Biochemist: How does a helical minibinder cover exposed hydrophobic side chains when arginines lie scattered among them? That is the problem posed by this C1q domain-containing protein from Streptomyces.

The target sequence is: MTAVDFPYWSPRDLADAAKMNARVRDPLNQLANPARLAAAGVSTVKNVPDTGGFKTLAWDAVESSGGWTNTPDTFTVPTTGTYFVTGDFTALSPKDITRRPALVLTVVAQTGQGEKEWLRSYNSVIIPGTYLTCSLRGVVHATRGDRVSLRAFAVPGTGEWEVSAGSRTSSQLNHFSAVLLGGPA

The starting binder is: HSDDDIDEMMKKLQEVLKRAKKQFEKLEEAFESKDPAAFWIALQKIKKALADYRKSKEKMIELVNRQQEEQQRRFEDAFDDDERRRRHH

Structural biologist: It has to bury nonpolar surface while leaving the charges water or polar partners. Every structure and binding outcome here comes from computation, not measurement.

Biochemist: What does Ala78Tyr do, in the binder's second helix?

Structural biologist: Predicted affinity increases, and this mutant becomes the parent, the design that further substitutions build on. Alanine only grazes target Arg100. Tyrosine hydrogen-bonds to that residue's backbone and packs against target Arg100, Ala102, Tyr122 and Val155, apparently filling space that a methyl group cannot.

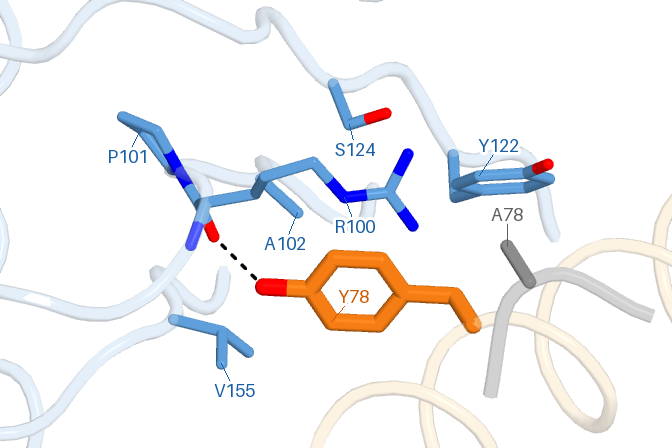
Ala78Tyr is shown with the old side chain gray, the new one orange, and target residues including Arg100, Ala102, Tyr122 and Val155 blue. These views use one predicted model apiece and draw its polar contacts as dashes; only those that persist from model to model count as bonds in the text.

Biochemist: And Gln14Glu + Arg87Leu, in the first and third helices?

Structural biologist: The modelled interface improves, so both carry forward. Neither original residue has a lasting contact. Glu14 just brushes target Arg36, while Leu87 rests against target Phe54 and Phe153 and hydrogen-bonds through its backbone to target Arg120. Leucine plausibly suits that aromatic patch, though neither substitution is isolated.

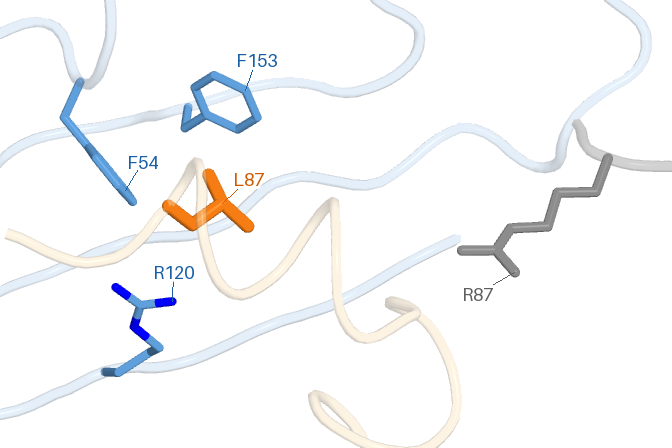
Arg87Leu appears by target Phe54, Arg120 and Phe153, with the old binder overlaid on the new pose.

Biochemist: What about Met10Leu + Tyr53Lys?

Structural biologist: Predicted affinity decreases, and the parent stays. Either residue at binder position 10 touches target Phe84. In the second helix, Lys53 trades tyrosine's backbone partner, target Gly182, for Leu181 and gives up packing against target Leu31. Losing the ring may contribute.

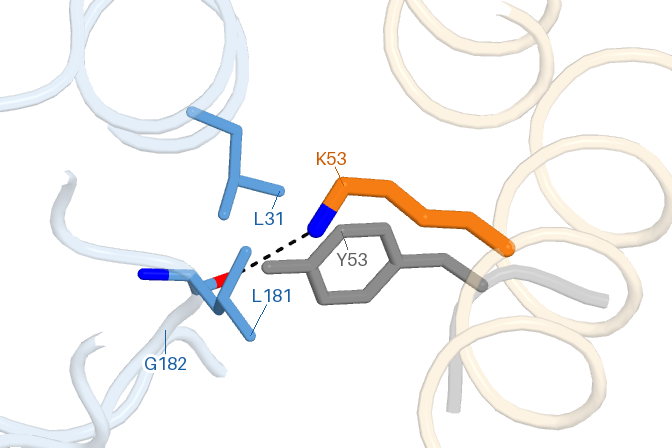
Tyr53Lys is drawn with target Leu31, Leu181 and Gly182.

Biochemist: Phe24Asp + Glu83Asn?

Structural biologist: This pair is predicted to destabilize the complex and is dropped. Phe24, in the binder's first helix, covers target Val24, Arg25 and Leu28. With aspartate, in a shifted pose, it pairs with target Arg25 and touches Phe6. Asn83, in the third helix, loses the salt bridge to target Arg99. Either loss could matter.

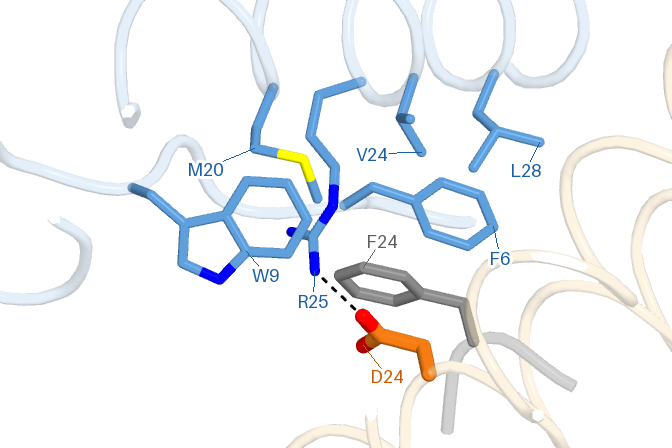
Phe24Asp is shown among target Phe6, Val24, Arg25 and Leu28.

Biochemist: How does Gln71Met + Glu83Gly fare?

Structural biologist: The modelled interface deteriorates, so neither stays. Methionine, in the second helix, lies against target Ser121 and Tyr122 but lacks glutamine's hydrogen bonds to them. Glycine again removes the bridge to target Arg99 and may also loosen its own helix.

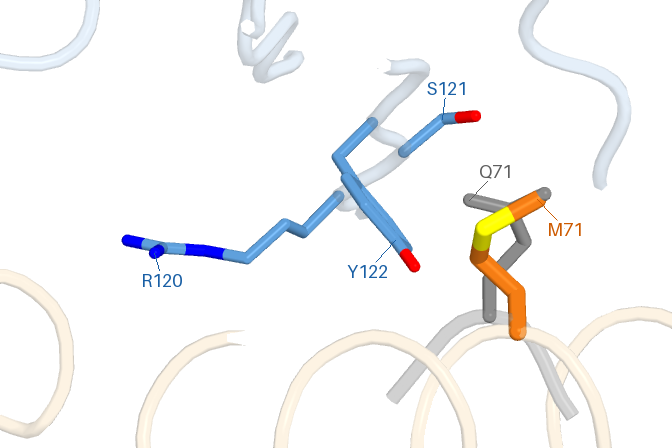
Gln71Met appears beside target Arg120, Ser121 and Tyr122.

Biochemist: And the charge reversal Arg54Glu, in the second helix?

Structural biologist: Predicted affinity is about the same, and the parent stands. Arginine only skims target Pro184, and glutamate finds no steady partner. Binder Lys57 loses hydrogen bonds to the backbone of target Gly182 and Gly183 without evident cost.

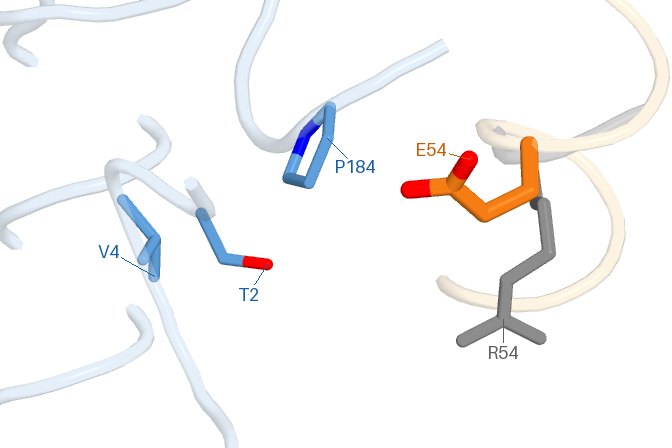
Arg54Glu is drawn with target Thr2, Val4 and Pro184.

Biochemist: What comes of Lys21Gln + Trp40Asp?

Structural biologist: Together they are predicted to stabilize the complex, making a new parent. In the first helix, Gln21 settles against target Leu28 and Ala32, where lysine has no firm contact. A neutral side chain may sit more easily there. Binder position 40, in the second helix, stays unengaged, but I cannot exclude a contribution.

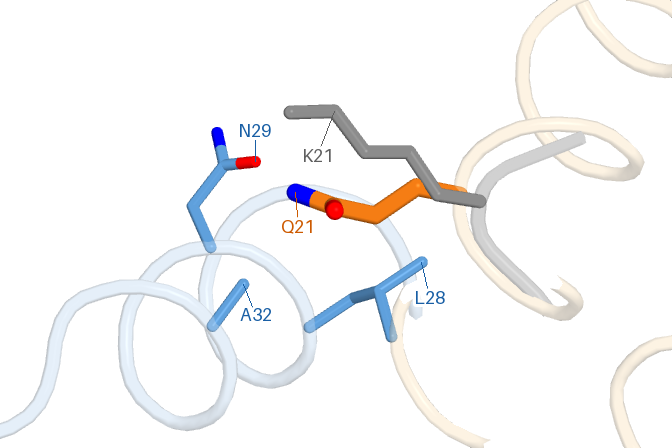
Lys21Gln is shown near target Leu28, Asn29 and Ala32.

Biochemist: Val64Gln, further along the second helix?

Structural biologist: Predicted affinity decreases sharply, so valine stays. It packs against target Gly138 and Val139, whereas glutamine swaps the Val139 packing for a hydrogen bond to its backbone. The salt bridge that binder Glu14 makes with target Arg36 in the parent also disappears. I infer that this spot suits a compact, nonpolar residue.

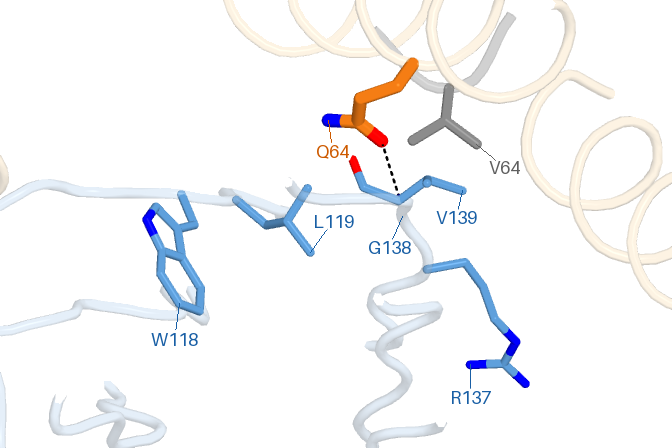
Val64Gln appears by target Gly138 and Val139, with the old binder overlaid on the new pose.

Biochemist: And Ala20Ile + Phe75Met?

Structural biologist: The modelled interface deteriorates greatly, and both are discarded. Met75, in the second helix, keeps phenylalanine's contacts with target Arg120 and Tyr122 but loses Val104. Ile20, in the first, touches target Leu28 as alanine does, while nearby packing rearranges. This mutant alone cannot separate their effects.

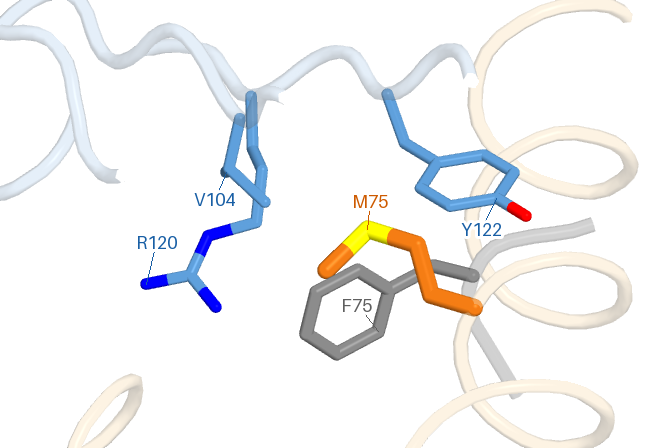
Phe75Met is drawn with target Val104, Arg120 and Tyr122.

Biochemist: What about Phe24Leu + Gln67Tyr?

Structural biologist: Predicted affinity increases, and this becomes the parent. Leucine keeps target Arg25 and Leu28 covered while releasing Met20 and Val24. In the second helix, Gln67 scarcely reaches target Arg137; tyrosine lies against it and hydrogen-bonds to the backbone of target Ser135. Aromatic rings pair well with arginine, though either substitution could explain the gain.

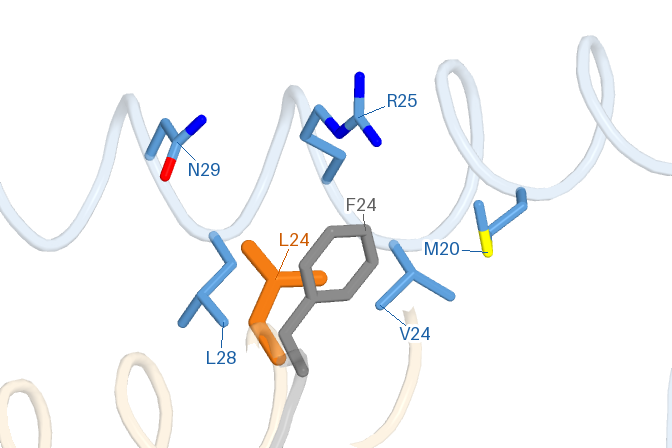
Phe24Leu is shown among target Met20, Val24, Arg25 and Leu28.

Biochemist: Leu43Trp + His88Leu?

Structural biologist: The modelled interface holds level, so neither is adopted. Tryptophan, in the second helix, turns a marginal contact with target Val24 into fuller packing, without apparent benefit. Near the binder's end, either residue at position 88 merely brushes target Arg120.

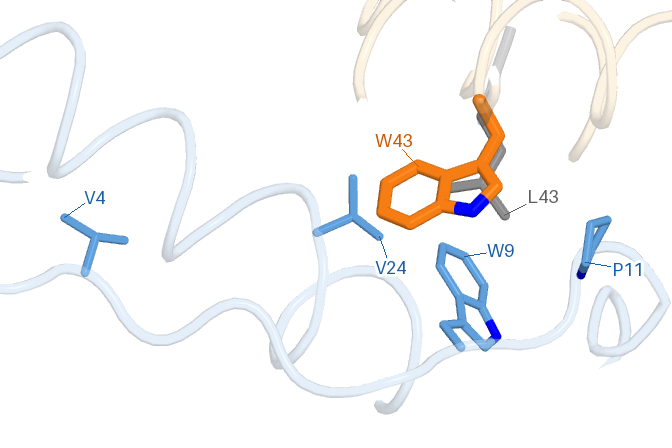
Leu43Trp appears with target Trp9, Pro11 and Val24.

Biochemist: How about Met60Leu + Phe75Met?

Structural biologist: Predicted affinity hardly moves, and the parent remains. Leu60, in the second helix, retains target Phe84 but loses Leu181, and binder Met75 again lets go of target Val104. That casts suspicion on Ala20Ile for the earlier large drop, perhaps through crowding, although the parent differs.

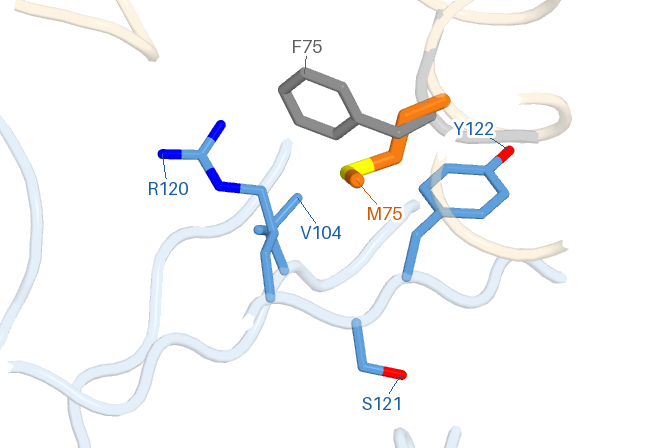
Phe75Met is shown beside target Val104, Arg120, Ser121 and Tyr122.

Biochemist: And the neighbours Tyr78Met + Phe79Tyr?

Structural biologist: They are predicted to destabilize the complex and are not kept. Methionine loses Tyr78's hydrogen bonds to target Arg99 and Arg100, retaining only the packing against Ala102. Phe79, in a binder loop, covers target Val104, Tyr122 and Val155, while tyrosine there makes no sustained contact. Both changes probably erode the same aromatic cluster.

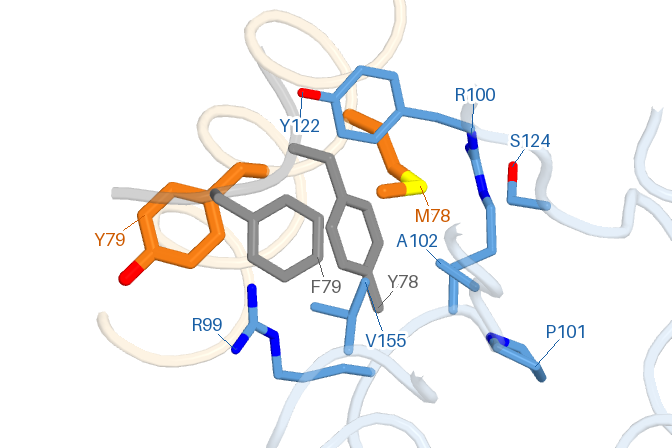
Tyr78Met + Phe79Tyr is drawn with target Arg99, Arg100, Ala102, Tyr122 and Val155.

Biochemist: Phe75Met + His88Leu?

Structural biologist: Predicted affinity is essentially unchanged, leaving the parent in place. The contact with target Val104 goes once more, and binder position 88 stays peripheral. Methionine seems an adequate stand-in against target Arg120 and Tyr122.

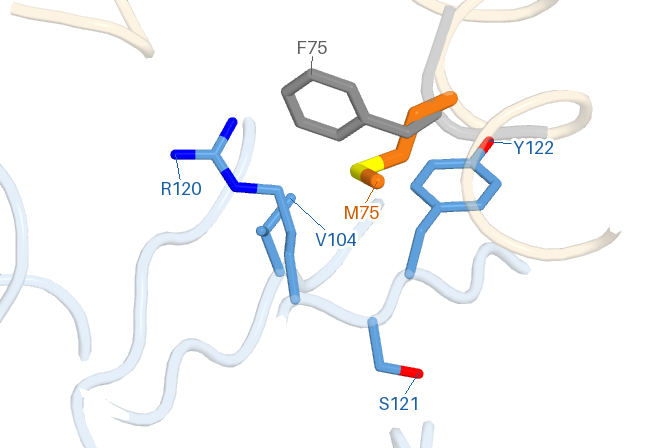
Phe75Met appears among target Val104, Arg120, Ser121 and Tyr122.

Biochemist: What does Glu28Met + His88Leu do?

Structural biologist: The modelled interface is about as good as the parent's, which is retained. In the first helix, methionine exchanges a salt bridge with target Arg25 for packing against target Met20 and Arg25, possibly an even trade. Binder Leu88 still only grazes target Arg120.

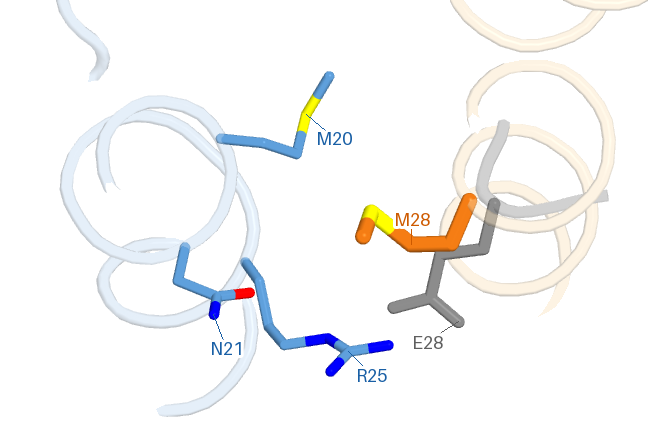
Glu28Met is shown with target Met20, Asn21 and Arg25.

Biochemist: Which design comes out best overall?

Structural biologist: The one carrying Gln14Glu + Lys21Gln + Phe24Leu + Trp40Asp + Gln67Tyr + Ala78Tyr + Arg87Leu. Its interface is confidently modelled, and its predicted affinity is far above the starting binder's.

Its sequence is: HSDDDIDEMMKKLEEVLKRAQKQLEKLEEAFESKDPAAFDIALQKIKKALADYRKSKEKMIELVNRYQEEQQRRFEDYFDDDERRRLHH

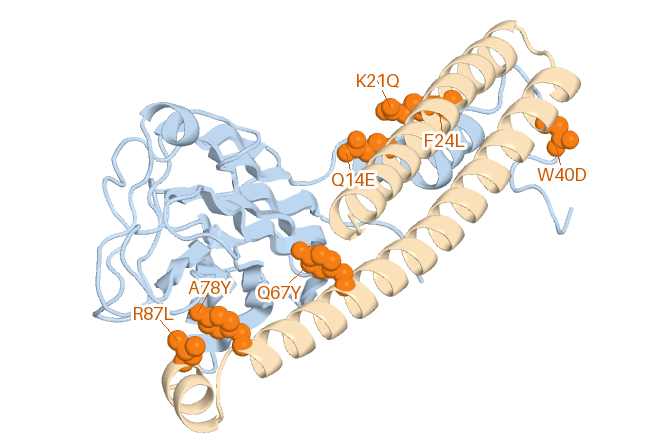
The final complex shows the target pale blue, the binder pale orange and the substituted side chains as orange spheres.

Biochemist: So what does this target want from a binder?

Structural biologist: The predictions most clearly favor tyrosine at binder position 78, packing and hydrogen-bonding around target Arg100, and a compact, nonpolar residue at 64, against target Gly138 and Val139.

Paired substitutions give less certain support to hydrophobic side chains at binder positions 24, 79 and 87, tyrosines at 53 and 67, glutamines at 21 and 71, and glutamates at 14 and 83 facing target Arg36 and Arg99. Binder positions 28, 43, 54, 60, 75 and 88 appear more tolerant.

The predictions argue against a longer polar residue at 64 and, more tentatively, against bulk at 20, negative charge at 24, or giving up the rings at 53 and 78 and the polar contacts at 71 and 83.